The target is a bacterial type II toxin-antitoxin system RelE/ParE family toxin.

Target sequence: MTRKVVATPLFARRLQEFLDDYAELGAVRFVERLHTAYREMLANITRFEEIAPARRRTVAGKEITVREYVLNAGARDFLVLYWEPPDPQEPILLLNIRIGGQNRFRWKTENKHAGE

Starting minibinder sequence: MLYEIDPGKPMEDENGEKMYPLFIMRDPEKNGIYRFIAKYKDGSLYKVIYDENKKEYKKIKLA

Folding the sequences together gives this model.
Amino acid sequence: MTRKVVATPLFARRLQEFLDDYAELGAVRFVERLHTAYREMLANITRFEEIAPARRRTVAGKEITVREYVLNAGARDFLVLYWEPPDPQEPILLLNIRIGGQNRFRWKTENKHAGE
Amino acid sequence: MLYEIDPGKPMEDENGEKMYPLFIMRDPEKNGIYRFIAKYKDGSLYKVIYDENKKEYKKIKLA
């Protein structure tokens, strides 16, 4: 039995917004690549525990461990944030999706502001 | 509310032609409405809105 994957409204909304934008541009190959990458992500995160790098995030005053998966859609990478509950019977939760490719400048400024 | 975003599988459209739904999502604001991208064998893409209560598809060609 394959572990279930579910998405938050935020993830679903942002994914839909990306799909609408690219579909309106007629970007057929990009939509196909994004779909292939999404299927690969689902297969990878459900078959292999802890496959993506862990990050600690403060959410609602709590520190939780999330994972960041690079979703390579060819011309554009996306970064998917997800939570893999310790209980393997609980669904994996897709939290957010955004344009990937971390800015080196951003990483340096994050280090400077880590105490904030 | 949590969603399953189904990557989709091949099916037949209302005219019996094979299509490949991609990213099947329930509309978060409209009950009983599903949205997906449909790819056809010739490479054309459609935006599809499916109303499960009326059993109706609305398609808009994208490419």

Every structure and binding verdict here comes from computation rather than experiment.

## Trial 1: F23I

The binder's F23 sits in a loop and rests against L15, L19, L34, H35 and Y38, a largely hydrophobic patch on the target's helices. Here's my read on F23I: the prediction is a loss in affinity.

The variant has no reliable binding pose, so there are no new contacts to inspect. Isoleucine is still hydrophobic, but it is smaller and branches close to the backbone, so it probably cannot cover the patch as a flat ring does. The starting design stays the running best.

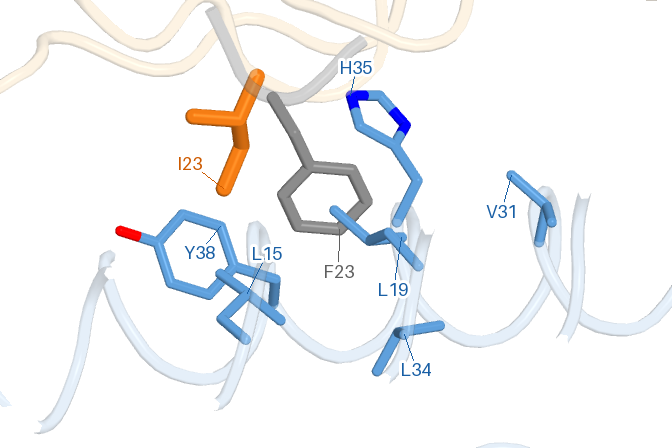
F23I overlaid on the earlier pose near target L15, L19, L34, H35 and Y38, with the old side chain gray, the new one orange and target residues blue. Throughout, dashed lines are the polar contacts of just the one model drawn; the description keeps to bonds found in a majority of the models.

## Trial 2: E4N+F23L+K39N

Besides changing F23, this trial swaps two binder strand residues that form salt bridges: E4 with target K4, and K39 with target E32. Predicted engagement of the target wanes sharply.

No trustworthy complex emerges. Neutral asparagines cannot keep the charge pairs and leucine lacks the ring, so any of the three could contribute.

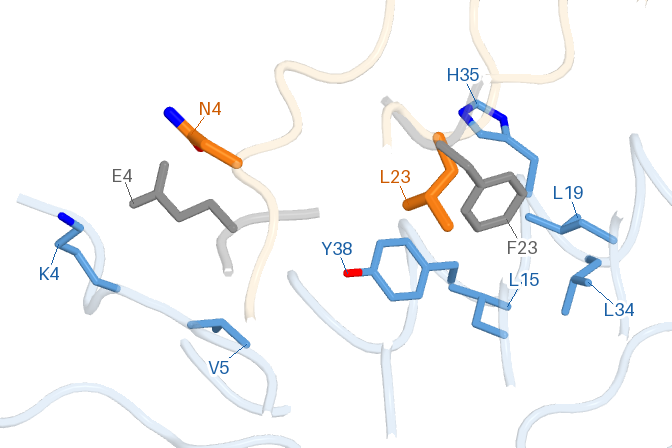
F23L and E4N overlaid on the earlier pose, with target K4, V5, L15, L19, L34, H35 and Y38.

## Trial 3: G8P

G8 lies in a binder loop and makes no lasting contact with the target. In terms of predicted binding, G8P is an improvement over the running best.

P8 now lies against target H35 and R39. Nearby, binder I5 gains a backbone hydrogen bond with the target strand at V5 and lets go of F11, A12 and L15, while binder M25 picks up F11 and A12. Proline adds a nonpolar ring and restricts a flexible backbone, and either effect could explain the gain. G8P is carried forward.

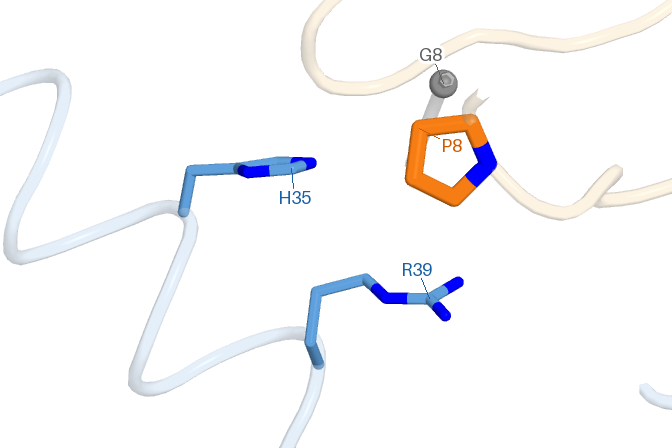
G8P beside target H35 and R39.

## Trial 4: P7W+I37L

In the running best, the binder's loop residue P7 only grazes target R39, and its strand residue I37 leans on target L19. As far as binding the target goes, P7W+I37L is predicted to be detrimental.

W7 reaches target R39 and L42, L37 keeps the L19 contact, and binder K47 loses target Q16. Giving up proline's rigidity may cost more than tryptophan's contacts return, though the swaps aren't tested separately. The running best is unchanged.

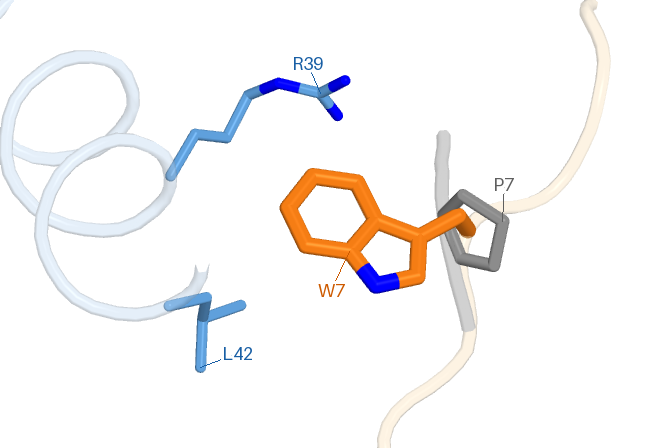
P7W with target R39 and L42.

## Trial 5: I37L+K47R+A63N

Binder I37 touches target L19, while K47, on the next strand, contacts target Q16 and forms a salt bridge with D20. The binder's terminal A63 brushes target A23, G26 and V28. Introducing I37L+K47R+A63N increases the computed affinity.

R47 keeps both partners, whereas L37 only skims target L19 and V31, and N63 skims A23 and V28. Elsewhere, binder K39 gains target V28, binder L62 gains D20, and binder L45 trades V31 for A23. Arginine's broad charged group may suit D20, or this face may simply settle better as a whole. No single swap can take the credit, and all three are kept.

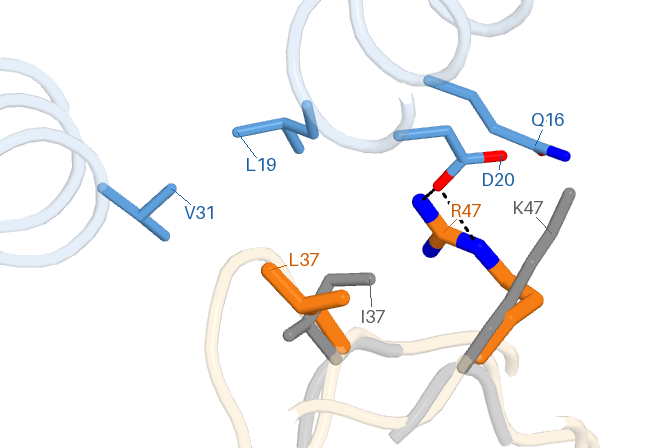
K47R and I37L with target Q16, L19, D20 and V31.

## Trial 6: M1Q+K39M

The binder's M1 makes glancing contact with target A7 and P9. Its K39 lies along target V28 and E32, pairing with the latter's charge. My read on M1Q+K39M is a large loss in predicted affinity.

Q1 just reaches P9, and binder L45 regains target V31. M39 still touches E32 but loses V28 and the salt bridge. I suspect the missing charge, since M1 does so little at the interface, but the pair doesn't isolate it. Both swaps are dropped.

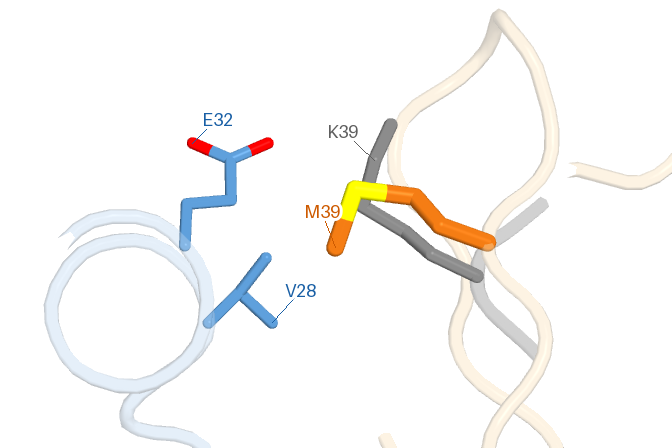
K39M next to target V28 and E32.

## Trial 7: L2R+I5V+N63F

Binder L2, in the opening loop, sits against target V6, T8 and L93. I5, on the binder's first strand, hydrogen bonds to the backbone of target V5 and contacts V5 and L42, while binder N63 skims A23 and V28. Modelled engagement of the target falls steeply with this variant.

Its placement is too uncertain to read contacts from. A charge at position 2 and a shorter side chain at 5 could both weaken the nonpolar fit along the target strand, and F63's part is unknown. The running best stands.

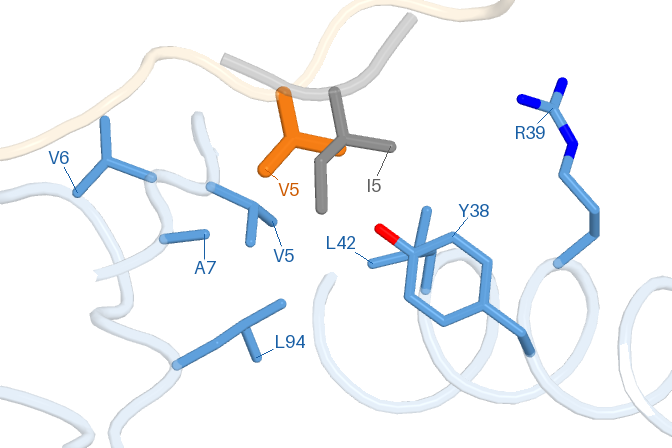
I5V among target V5, V6, A7, Y38, R39, L42 and L94.

## Trial 8: F23L+R47H

Binder F23 covers the hydrophobic helical patch, and R47 holds target Q16 and D20. In terms of predicted binding, F23L+R47H is a long step backward from the running best.

There is no dependable pose. Histidine is shorter than arginine and mostly neutral, so it is unlikely to keep the salt bridge, and leucine probably covers the patch less fully. Neither is kept.

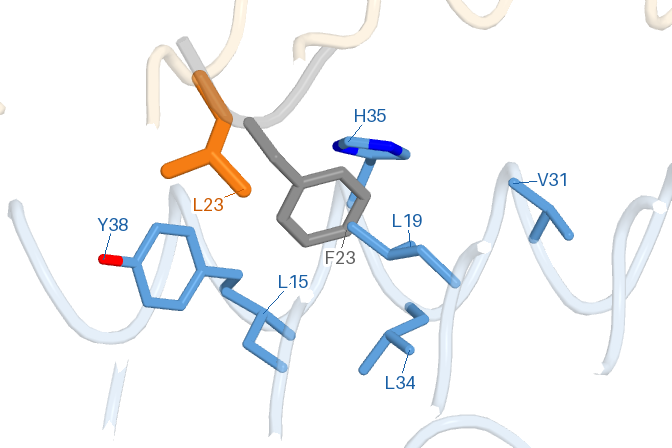
F23L with target L15, L19, V31, L34, H35 and Y38.

## Trial 9: L22F+F23I+L37F

The binder's strand residue L22 touches target H35, beside F23 on its patch, and binder L37 lightly meets target L19 and V31. As far as binding goes, this combination is computed to be strongly detrimental and is discarded.

The binder finds no convincing position on the target. F23I is already unfavorable alone, and new rings at nearby positions apparently do not make up for it.

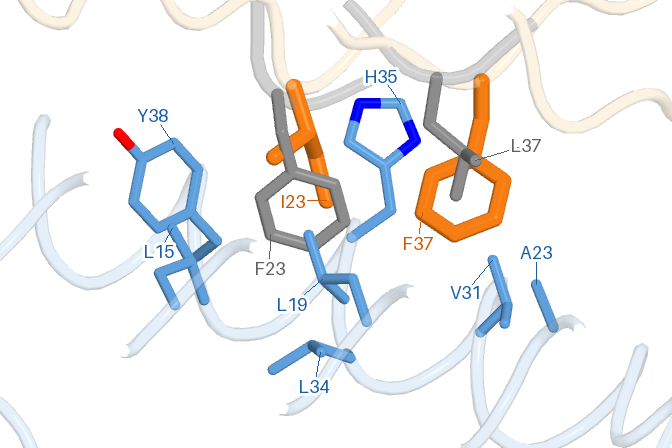
F23I and L37F with target L15, L19, A23, V31, L34, H35 and Y38.

## Trial 10: L62I

L62, in the binder's C-terminal tail, rests on D20 and A23 of a target helix. Introducing L62I greatly decreases the predicted affinity.

I62 keeps A23, loses D20 and gains a backbone hydrogen bond with target E24. Moving the branch point toward the backbone may reposition the tail, but these modest contact changes don't explain so large a drop. L62 stays.

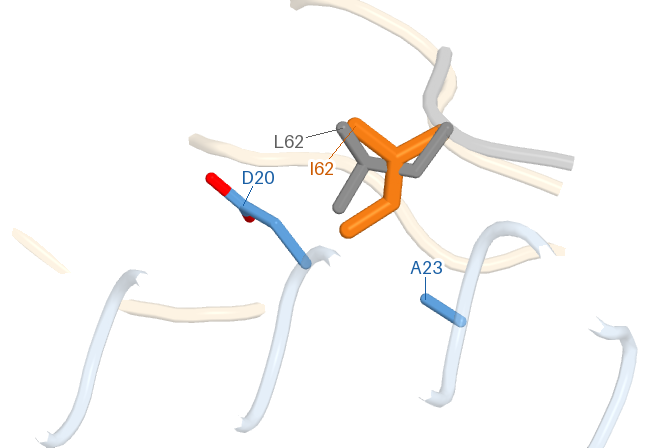
L62I beside target D20 and A23.

## Trial 11: Y3F+L22F+D51N

Y3, on the binder's first strand, shares a backbone hydrogen bond with target A7 and touches P9 and A12. Binder L22 contacts target H35, and binder D51 has no regular partner on the target. Here's my read on the trio: the prediction points to a large loss in affinity.

F22 reaches target V31 as well as H35, and N51 stays out of contact. F3 loses its hold, and binder L2 comes off target V6, T8 and L93, although binder M1 finds V6 and binder P28 finds P9. The N-terminal segment seems to have slipped from the target strand, but I can't pin that on the missing hydroxyl alone. None of the swaps is kept.

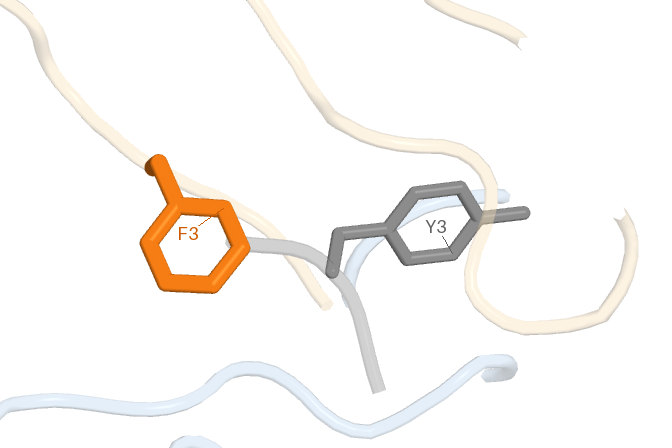
Y3F with the old binder overlaid on the new pose and no target residue near enough to draw.

## Trial 12: L2Q+I5Y+L62P

Binder L2 contacts target V6, T8 and L93, and I5 contacts target V5 and L42. At the binder's other end, L62 meets target D20 and A23. Engagement of the target is expected to weaken severely with this variant.

Without a settled pose, I can only argue from chemistry. Glutamine makes a nonpolar contact polar, tyrosine may crowd the paired strands, and proline constrains the tail. The running best is unchanged.

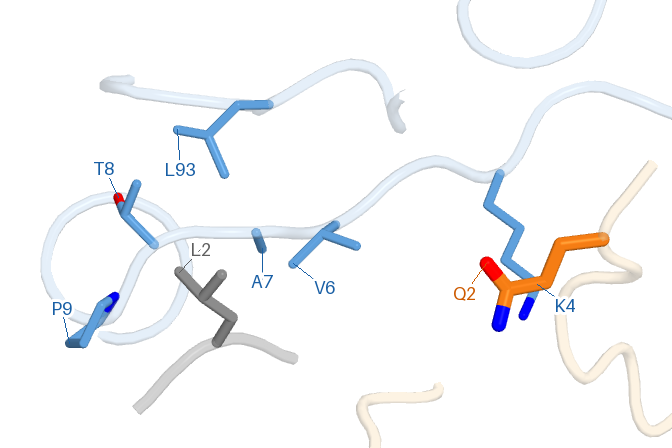
L2Q overlaid on the earlier pose, with target K4, V6, A7, T8, P9 and L93.

## Trial 13: D6E+P28L

Both swaps fall in binder loops, where D6 grazes target R39 and P28 has no consistent contact. In terms of computed binding, D6E+P28L improves on the running best.

E6 still only grazes R39, but L28 now meets target V6. Meanwhile, binder L2 loses target T8 and L93, and binder K39 loses V28. The new hydrophobic contact is a plausible source of the gain, though D6E or a freer loop may contribute. Both swaps are carried forward.

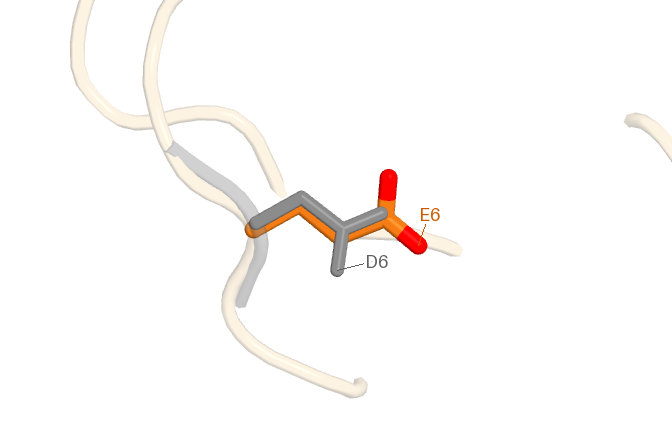
D6E, with no target residue close enough to show.

## Trial 14: F23L+K39R+L45N

Binder F23 occupies its helical patch, K39 pairs with target E32, and the binder's strand residue L45 rests on target A23 and V28. For binding the target, F23L+K39R+L45N is predicted to be highly detrimental.

No clear binding geometry results. Arginine preserves the charge, so I lean toward blaming the lost ring and the polar asparagine facing nonpolar residues, but the effects can't be separated. All three are dropped.

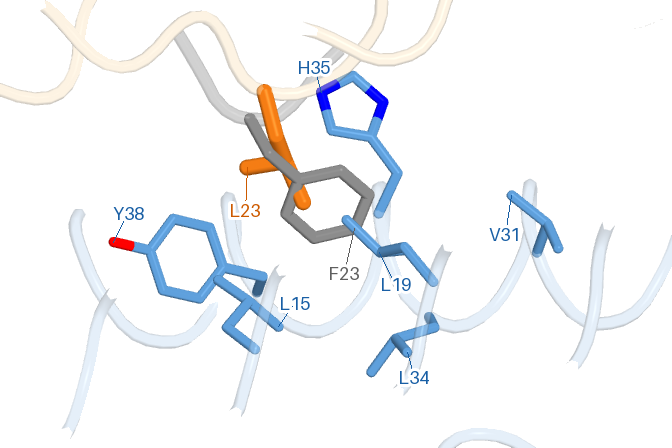
F23L and the surrounding target L15, L19, V31, L34, H35 and Y38.

## Trial 15: P21A+Y46W

P21 and Y46 lie in binder strands, and neither keeps contact with the target. Introducing P21A+Y46W raises the modelled affinity.

A21 and W46 also stay off the target, and the only new contact is between binder L45 and target V31. That hardly explains the result. The effect may be indirect, since replacing proline restores a backbone NH to a strand and tryptophan could adjust how its neighbor L45 sits. Both swaps join the running best.

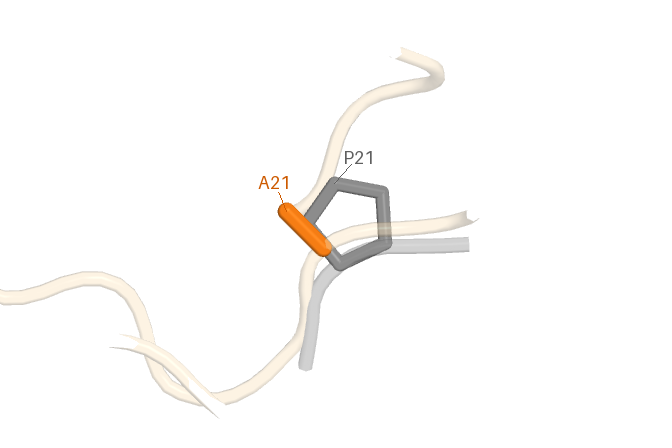
P21A, with no target residue within drawing range.

## Trial 16: L2M+F23I+L62F

In the running best, binder L2 touches target V6 and T8, F23 spans its usual patch, and L62 meets target D20 and A23. My read on L2M+F23I+L62F is a large drop in expected affinity.

M2 adds target L93, F62 adds E24, and binder R35 gains a hydrogen bond to target Q16. I23 keeps L19, H35 and Y38 but loses L15 and L34. That fits the idea that isoleucine underfills the patch, although the other swaps may also cost something. The variant is set aside.

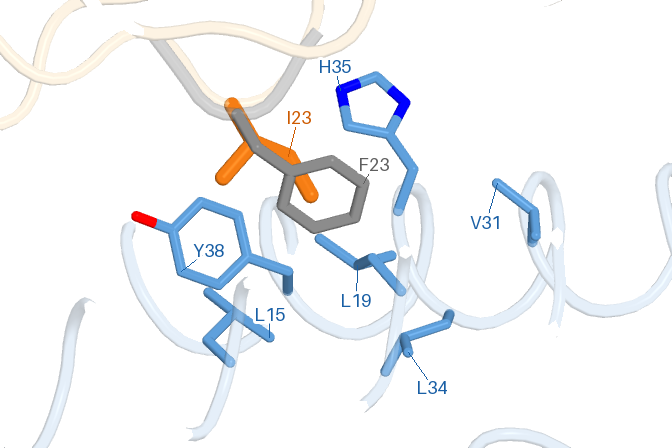
F23I against target L15, L19, V31, L34, H35 and Y38.

## The resulting design

The overall best comes from trial 15 and carries D6E+G8P+P21A+P28L+I37L+Y46W+K47R+A63N. It is predicted to bind far better than the start, with a confidently modelled interface.

Final sequence: MLYEIEPPKPMEDENGEKMYALFIMRDLEKNGIYRFLAKYKDGSLWRVIYDENKKEYKKIKLN

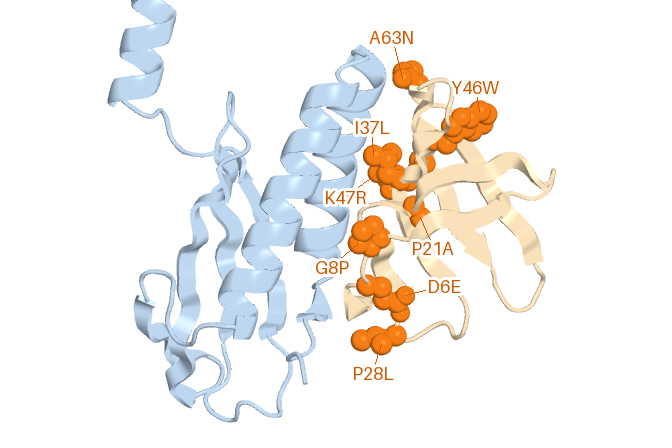
The whole final complex, with the target pale blue, the binder pale orange and side chains that differ from the start as orange spheres.

## What this target wants

The predictions favor phenylalanine at binder position 23, spread over target L15, L19, L34, H35 and Y38. Every variant with isoleucine or leucine there fares worse, though only isoleucine is tested alone. Around it, the favored designs use nonpolar side chains: P8 on target H35 and R39, L22 on H35, M25 on F11 and A12, L45 on A23, V28 and V31, and L62 on D20 and A23. Single swaps support proline over glycine at 8 and leucine over isoleucine at 62.

Along the target strand, the predictions favor keeping binder Y3 and I5 hydrogen bonded to the backbone of target A7 and V5, with leucines at binder positions 2 and 28 against V6. They also favor positive side chains at binder positions 39 and 47, facing target E32 and D20. These preferences rest on combined swaps, so they are less certain. On this computed evidence, avoid removing the ring at 23, neutralizing the salt bridges or making the nonpolar contacts polar, and don't count on extra contacts from bulkier residues to make up the difference.